The antibody Fv studied here covers a mostly polar surface of deoxyuridine 5'-triphosphate nucleotidohydrolase. A short helical stretch presents leucine, lysine and histidine, and the loops and strand segments around it carry arginines, aspartates and a few aromatic rings. All structures and outcomes described here are model predictions, not experimental results.

Target sequence: MGSNIPSLQVKKLVDTARAPTRGSAFAAGYDIYSAKETVIPAKGKALVDTGIAIAVPEGTYGRVAPRSGLASKHFIDTGAGVIDADYRGEVKVLLFNFSDVDFTINEGDRIAQLVLERIYTPEVEVVEELAESVRGAGGFGSTGN

Starting Fv: VH: QVQLQHSGGGLEQPGGSLRISCAASGFTVSNYFMSWVRQAPGKGLQWVSTITTSGGITHYADSVRGRFTVSRDTSKNMVYLQMNSLRVEDTALYYCVKEHLTPDFWGQGTLVTVSS VL: DIQMTQSPATLSVSPGETVTLSCRASQSVGNDFAWYRHKAGQAPMILVSGGSSRASGAPARFSGSGYGTEFTLTITSLQSEDFAVYYCLQHYTFPYTFGQGTKVEVK

Predicted complex (target, then binder):
Amino acid sequence: MGSNIPSLQVKKLVDTARAPTRGSAFAAGYDIYSAKETVIPAKGKALVDTGIAIAVPEGTYGRVAPRSGLASKHFIDTGAGVIDADYRGEVKVLLFNFSDVDFTINEGDRIAQLVLERIYTPEVEVVEELAESVRGAGGFGSTGN
Amino acid sequence: QVQLQHSGGGLEQPGGSLRISCAASGFTVSNYFMSWVRQAPGKGLQWVSTITTSGGITHYADSVRGRFTVSRDTSKNMVYLQMNSLRVEDTALYYCVKEHLTPDFWGQGTLVTVSS
Amino acid sequence: DIQMTQSPATLSVSPGETVTLSCRASQSVGNDFAWYRHKAGQAPMILVSGGSSRASGAPARFSGSGYGTEFTLTITSLQSEDFAVYYCLQHYTFPYTFGQGTKVEVK
Repeated sequence: MGSNIPSLQVKKLVDTARAPTRGSAFAAGYDIYSAKETVIPAKGKALVDTGIAIAVPEGTYGRVAPRSGLASKHFIDTGAGVIDADYRGEVKVLLFNFSDVDFTINEGDRIAQLVLERIYTPEVEVVEELAESVRGAGGFGSTGN
Repeated sequence: QVQLQHSGGGLEQPGGSLRISCAASGFTVSNYFMSWVRQAPGKGLQWVSTITTSGGITHYADSVRGRFTVSRDTSKNMVYLQMNSLRVEDTALYYCVKEHLTPDFWGQGTLVTVSS
Repeated sequence: DIQMTQSPATLSVSPGETVTLSCRASQSVGNDFAWYRHKAGQAPMILVSGGSSRASGAPARFSGSGYGTEFTLTITSLQSEDFAVYYCLQHYTFPYTFGQGTKVEVK
């Protein structure tokens, strides 16, 4: 029973890599770290090396989510943040800089968080009709009917 | 090598004005948030003001808003705190602080004394 | 404003002891949180950034833990220079706020 949740396996690919860390037992995500200095140009983007490869547990995927302080204070946001369970390449973090000044990521900076999320991946079935629901097509605050 | 050199401290009377300065070397001030933090005698640390990287947006503690102005001169790599309408409770050691993701480097401070 | 409450206010301990300091935020600050040591006559020194990352140049005996609202600083094998005042800081949102400080003094 205690081994029913596989560990997050991590391989360091370079000496400057740091393993992902959680700040507390209840943190939703793991801090992920830059392996080297990277400048994100004003109004531009950069792909930041983490120097790690991971094995995301089966039945989950890894979501690369923004650090709130980077987003709210420095206008840095993440893009393209899905890591499939069978991906074994280096984890790289795409960062956009919406500000008018360059932003320097230093080696060892926390640049994003990794969230492991359980997913269900059923077969896709194309149908001509969908079953009725209480909400139906009423979305946006309606109760259906 | 990162350095923050303080200047401009001293004695002033209530209602007076004073400008304190922080000269940076080893980094460009406009690439980092720069803050002023003070410590009044026998008290803890108190954040005073920050100037941001983008747009030079400024923020102030309520106790100084409307009286203090933080600014920078990128060509001289300087940060300033203009202190107007000084009060006795503004007496403190004032630190200039560099922030890279975290406020992580502090100058040695400059003393501002406000007394009649 | 986010209030940062440190405990204890004062800690009387002997050199070589292991101590744990606490800081509580009135609302979540994520990991936009730091610990500082402030020795009289010196500038504050950062010890921990991000709630749990030991700062470059900070002695290995310092470790931080926490996320959101509850943070701790642990000092193993307290040295003479560790008798000082310790401050926590949230820098998640303006106004930035420090805790009131924990004074660590010799027993």

Residues are numbered sequentially along each chain, not by an antibody convention. Each mutant is made from, and compared with, the best design so far, called the reference.

## Mutant 1: heavy-chain 53 and 54, light-chain 96

Computationally, the binder carrying asparagine in place of heavy-chain Thr53, aspartate in place of heavy-chain Ser54 and phenylalanine in place of light-chain Tyr96 binds far less favorably than the reference. Ser54 originally hydrogen-bonds to target Asp100, and Tyr96 to target Lys73. The mutant cannot be placed reliably, so any cause is inferred: aspartate may repel Asp100, and phenylalanine has no hydroxyl to offer Lys73.

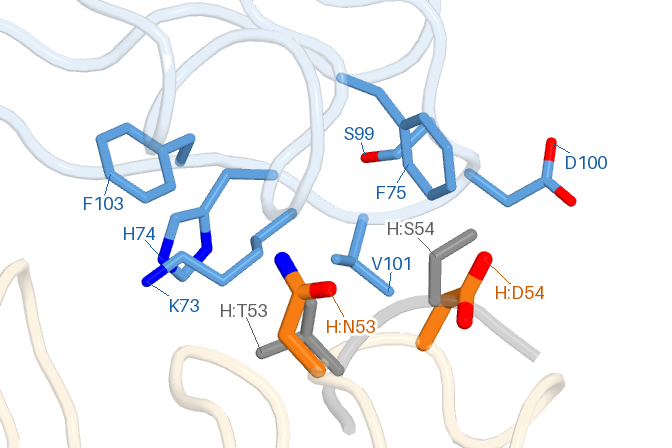
Heavy-chain Asn53 and Asp54 (orange) replace threonine and serine (gray) near target His74, Asp100 and Val101 (blue). Each close-up shows one of several predicted models, with close polar atoms joined by dashes; the discussion ignores those that don't recur across predictions.

## Mutant 2: heavy-chain 31, light-chain 49 and 50

With alanine in place of heavy-chain Asn31, asparagine in place of light-chain Ser49 and phenylalanine in place of light-chain Gly50, predicted binding is far worse than that of the reference. Asn31 only grazes target Asp102, as Ser49 and Gly50 do target Arg110. These marginal contacts do not explain the loss, and the mutant has no dependable pose to inspect.

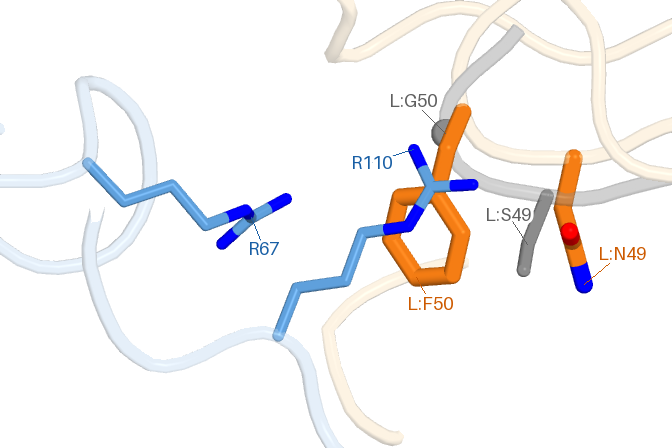
Light-chain Asn49 and Phe50 replace serine and glycine near target Arg67 and Arg110.

## Mutant 3: heavy-chain 33 and 54

According to the model, tyrosine in place of heavy-chain Phe33, together with phenylalanine in place of heavy-chain Ser54, likely diminishes binding. Tyrosine keeps the ring against target Lys73 and His74 and adds a hydrogen bond to the Lys73 backbone. Phe54 lies against target Phe75, Ser99 and Asp100 but gives up the serine's hydrogen bond to Asp100, a plausible though unisolated cost.

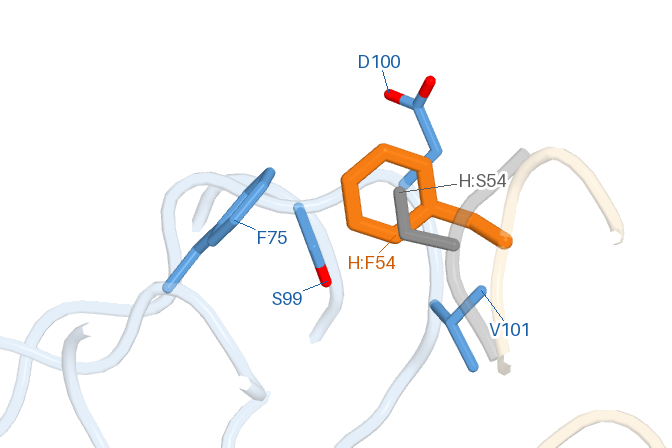
Heavy-chain Phe54 replaces serine beside target Phe75, Ser99 and Asp100.

## Mutant 4: light-chain 32 and 53

The mutant with glutamate in place of light-chain Asp32 and leucine in place of light-chain Ser53 shows better predicted binding and becomes the reference. Asp32 merely brushes target Arg67, Ser68 and Gly69, whereas glutamate, one methylene longer, forms a salt bridge with target Lys73. Leucine, like serine, lightly touches target Arg18, Tyr33 and Arg110, and the backbone of light-chain Gly50 gains a hydrogen bond to Arg110. Either change may contribute.

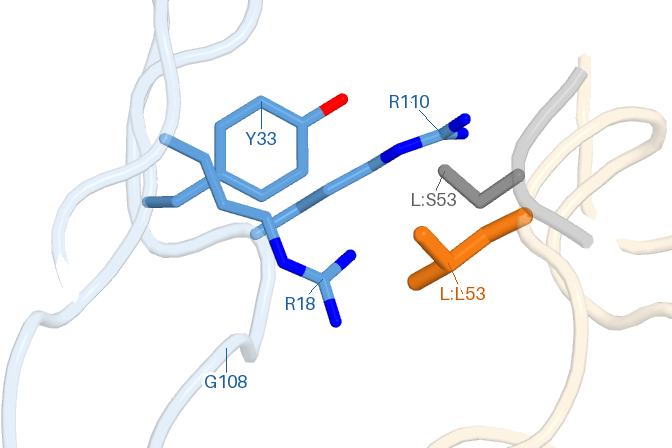
Light-chain Leu53 replaces serine near target Arg18, Tyr33 and Arg110.

## Mutant 5: light-chain 33 and 53

Leucine is tried in place of light-chain Phe33, with threonine in place of light-chain Leu53; modelled binding drops. Neither residue at position 33 makes a lasting contact with the target, so any effect there is probably indirect. Thr53 exchanges leucine's glancing contacts for a hydrogen bond to target Arg110. The contacts alone do not account for the decline.

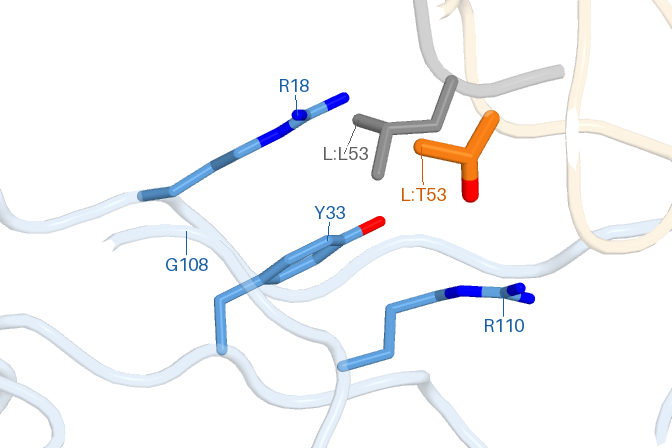
Light-chain Thr53 replaces leucine near target Tyr33, Gly108 and Arg110.

## Mutant 6: light-chain 31

Computationally, the binder carrying aspartate in place of light-chain Asn31 binds more favorably than the reference, and succeeds it. The neutral amide only skims target Arg67 and Arg110, while the similarly shaped carboxylate forms salt bridges with both. The target's own Asp31 is close by, but attraction to the arginines apparently outweighs that repulsion.

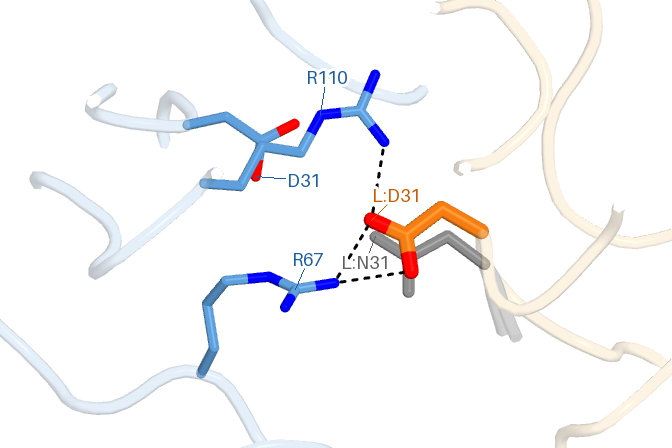
Light-chain Asp31 replaces asparagine beside target Asp31, Arg67 and Arg110.

## Mutant 7: light-chain 31 and 96

With leucine in place of light-chain Asp31 and phenylalanine in place of light-chain Tyr96, predicted binding is far worse than that of the reference. Leucine rests on target Arg110 but forfeits the salt bridges to it and to Arg67. Position 96 makes only slight contact with target Lys73 before and after. Gains elsewhere, including a salt bridge from light-chain Glu32 to Arg67, do not compensate. The lost carboxylate is the likelier cause, although the lost hydroxyl may share the blame.

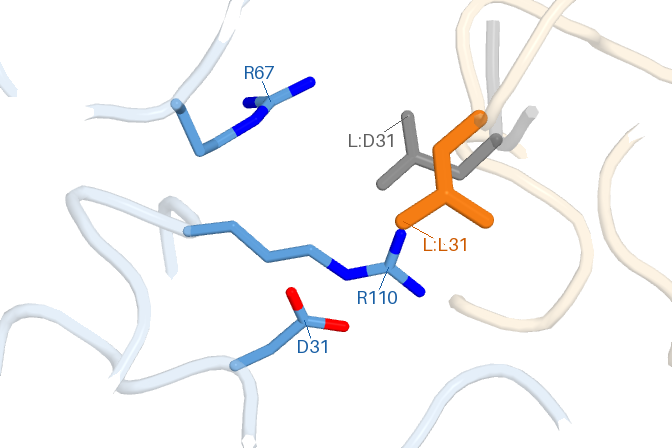
Light-chain Leu31 replaces aspartate near target Asp31, Arg67 and Arg110.

## Mutant 8: heavy-chain 53

The model suggests that alanine in place of heavy-chain Thr53 diminishes binding. Threonine just reaches target His74 and Val101, and alanine only Val101. Next door, heavy-chain Ser54 loses its packing against target Phe75 and its hydrogen bond to Asp100, while farther away light-chain Ser52 loses a hydrogen bond to target Arg110. Threonine may therefore serve mainly to position its loop.

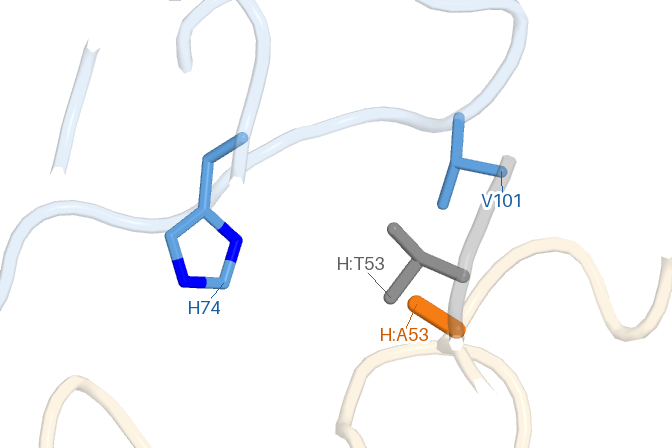
Heavy-chain Ala53 replaces threonine near target His74 and Val101.

## Mutant 9: heavy-chain 31 and 53

Arginine is tried in place of heavy-chain Asn31, with proline in place of heavy-chain Thr53; computed binding falls. Both new residues engage more closely than the old. Arg31 forms a salt bridge with target Asp102 and a hydrogen bond with Thr104, and Pro53 presses against target Val101. However, heavy-chain Ser54 again loses its contacts, and heavy-chain Phe33 no longer packs against target Lys73. A disturbed loop would fit both replacements of Thr53 whose contacts can be examined.

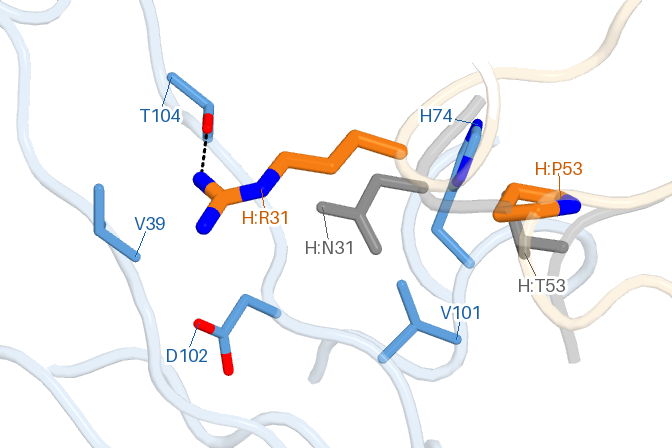
Heavy-chain Arg31 and Pro53 replace asparagine and threonine near target Val101, Asp102 and Thr104.

## Mutant 10: light-chain 50

Computationally, the binder carrying leucine in place of light-chain Gly50 binds comparably to the reference. The backbone hydrogen bond to target Arg110 persists, leucine adds packing against that arginine, and light-chain Glu32 gains a salt bridge to target Arg67. The extra contacts bring no evident benefit, and glycine stays.

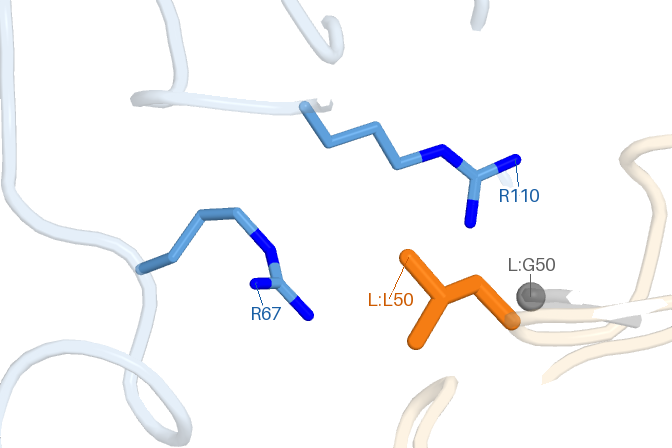
Light-chain Leu50 replaces glycine beside target Arg67 and Arg110.

## Mutant 11: heavy-chain 30 and 54

With threonine in place of heavy-chain Ser30 and arginine in place of heavy-chain Ser54, predicted binding is worse than that of the reference. Position 30 grazes target Val101 either way. Arg54 lies along target Phe75 and Ser99 without pairing with Asp100, and light-chain Tyr67 loses its packing against target Ser24. As with phenylalanine, a large residue at position 54 sacrifices a hydrogen bond that seems to matter.

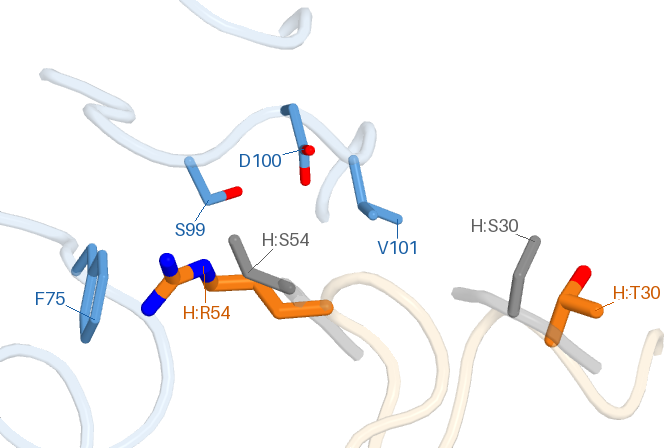
Heavy-chain Thr30 and Arg54 replace serines near target Phe75, Ser99, Asp100 and Val101.

## Mutant 12: heavy-chain 101

According to the model, arginine in place of heavy-chain Leu101 likely diminishes binding severely. Leucine nestles against target Phe103 and Asp109, whereas the mutant finds no well-defined pose. Although Asp109 offers an opposite charge, the site, bordered by target Leu70 and Phe103, is probably too confined and nonpolar for arginine.

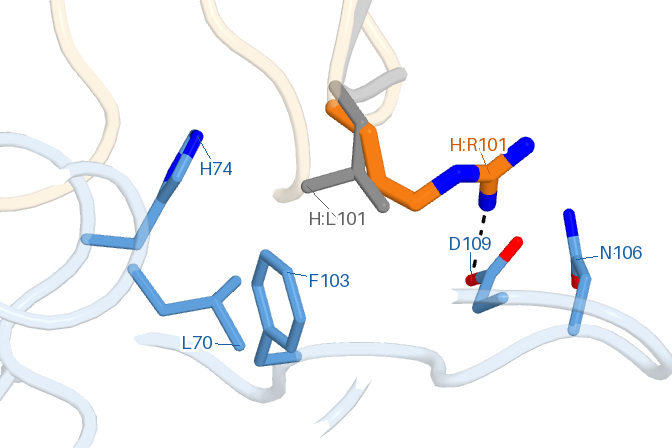
Heavy-chain Arg101 replaces leucine among target Leu70, Phe103 and Asp109.

## Mutant 13: heavy-chain 33, light-chain 31 and 32

The mutant with glutamine in place of heavy-chain Phe33, tryptophan in place of light-chain Asp31 and tyrosine in place of light-chain Glu32 shows far poorer predicted binding. It removes the ring that covers target Lys73 and His74, along with carboxylates that pair with target Arg67, Arg110 and Lys73. Its placement is uncertain, and the loss cannot be divided among the changes.

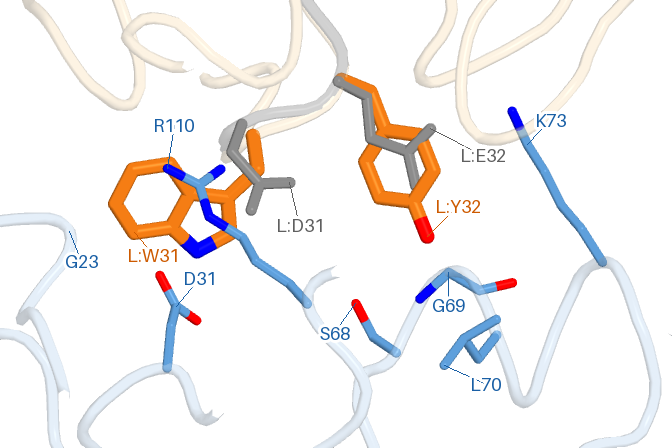
Light-chain Trp31 and Tyr32 replace aspartate and glutamate, superimposed on the earlier design's pose near target Asp31, Lys73 and Arg110.

## Mutant 14: light-chain 53

Tyrosine is tried in place of light-chain Leu53; modelled binding drops. In the current reference, leucine packs against target Tyr33 and Arg110. Tyrosine keeps the Arg110 packing and hydrogen-bonds to target Asp31, but no longer rests on Tyr33. Light-chain Gly50 and Ser52 also lose their hydrogen bonds to Arg110, suggesting that the larger ring unsettles the loop.

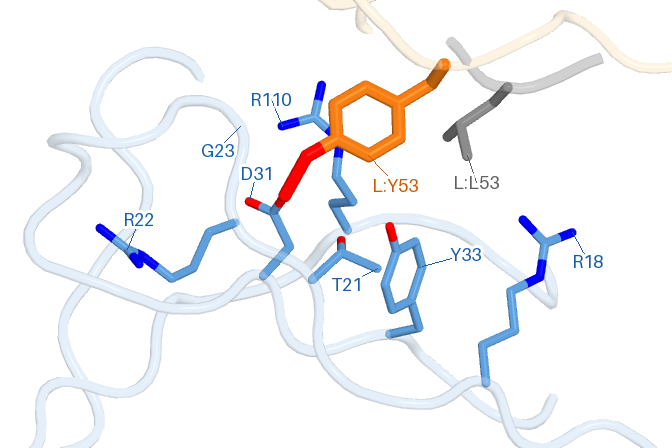
Light-chain Tyr53 replaces leucine near target Asp31, Tyr33 and Arg110.

## Mutant 15: heavy-chain 31, 33 and 101

Computationally, the binder carrying glutamine in place of Asn31, tyrosine in place of Phe33 and isoleucine in place of Leu101, all heavy-chain changes, binds more favorably and becomes the reference. Gln31 stays peripheral, near target Asp102 and Thr104. Tyr33 again adds a hydrogen bond to the target Lys73 backbone while preserving the ring's packing. Ile101 retains target Phe103 and Asp109 and also meets Leu70. These conservative changes appear to refine the fit, though none is tested alone.

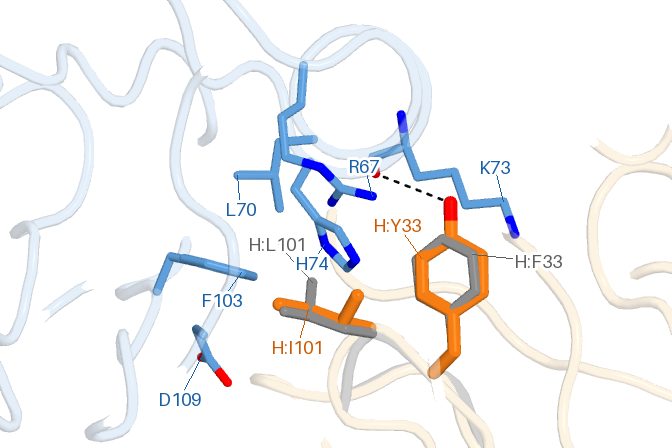
Heavy-chain Tyr33 and Ile101 replace phenylalanine and leucine near target Leu70, Lys73, His74 and Phe103.

## Mutant 16: heavy-chain 31 and 100

With arginine in place of heavy-chain Gln31 and glutamine in place of heavy-chain His100, predicted binding is far worse than that of the reference. Arg31 again forms a salt bridge with target Asp102. His100 both packs against and hydrogen-bonds to target Asn106 and Asp109, whereas glutamine turns to target His74, Phe103 and Thr104. Losing the histidine's network is the likeliest cause, but a cost from arginine cannot be excluded.

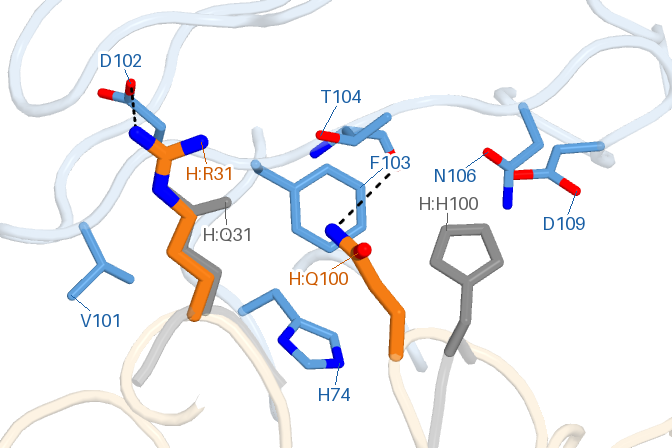
Heavy-chain Arg31 and Gln100 replace glutamine and histidine near target Asp102, Thr104, Asn106 and Asp109.

## The final design and what the target favors

Mutant 15 is the best design overall, with a confidently modelled interface and far better predicted binding than the starting Fv. It carries forward heavy-chain Gln31, Tyr33 and Ile101 and light-chain Asp31, Glu32 and Leu53.

Final Fv: VH: QVQLQHSGGGLEQPGGSLRISCAASGFTVSQYYMSWVRQAPGKGLQWVSTITTSGGITHYADSVRGRFTVSRDTSKNMVYLQMNSLRVEDTALYYCVKEHITPDFWGQGTLVTVSS VL: DIQMTQSPATLSVSPGETVTLSCRASQSVGDEFAWYRHKAGQAPMILVSGGSLRASGAPARFSGSGYGTEFTLTITSLQSEDFAVYYCLQHYTFPYTFGQGTKVEVK

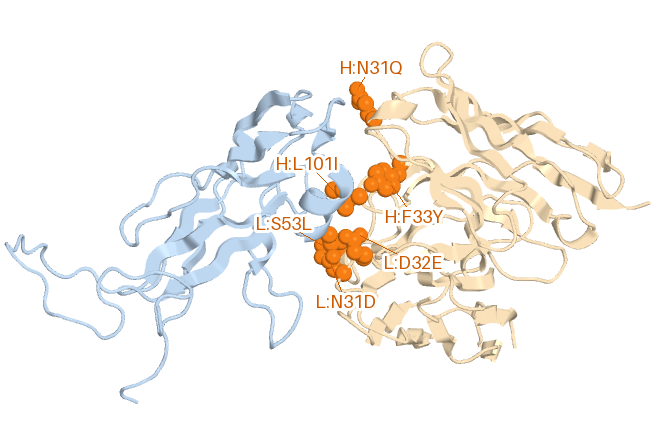
The final complex, with the target pale blue, the binder pale orange and side chains that differ from the start as orange spheres.

The predictions favor carboxylates facing the target's basic residues: light-chain Asp31 for Arg67 and Arg110, and light-chain Glu32 with heavy-chain Glu99 for Lys73. That lysine also hydrogen-bonds to light-chain Tyr96 and the backbone of light-chain His91. Around these charge pairs, they favor an aromatic ring at heavy-chain 33 against target Lys73 and His74, and branched aliphatic residues at heavy-chain 101, against target Leu70 and Phe103, and at light-chain 53, against target Tyr33 and Arg110. They also favor keeping heavy-chain His100 for target Asn106 and Asp109, and heavy-chain Ser54, apparently supported by Thr53, for target Asp100.

The predictions disfavor arginine at heavy-chain 101, tyrosine at light-chain 53 and alanine at heavy-chain 53, as well as combinations that enlarge heavy-chain 54 or remove the light-chain carboxylates. On this surface, a new contact is seldom expected to repay the loss of an established hydrogen bond or salt bridge.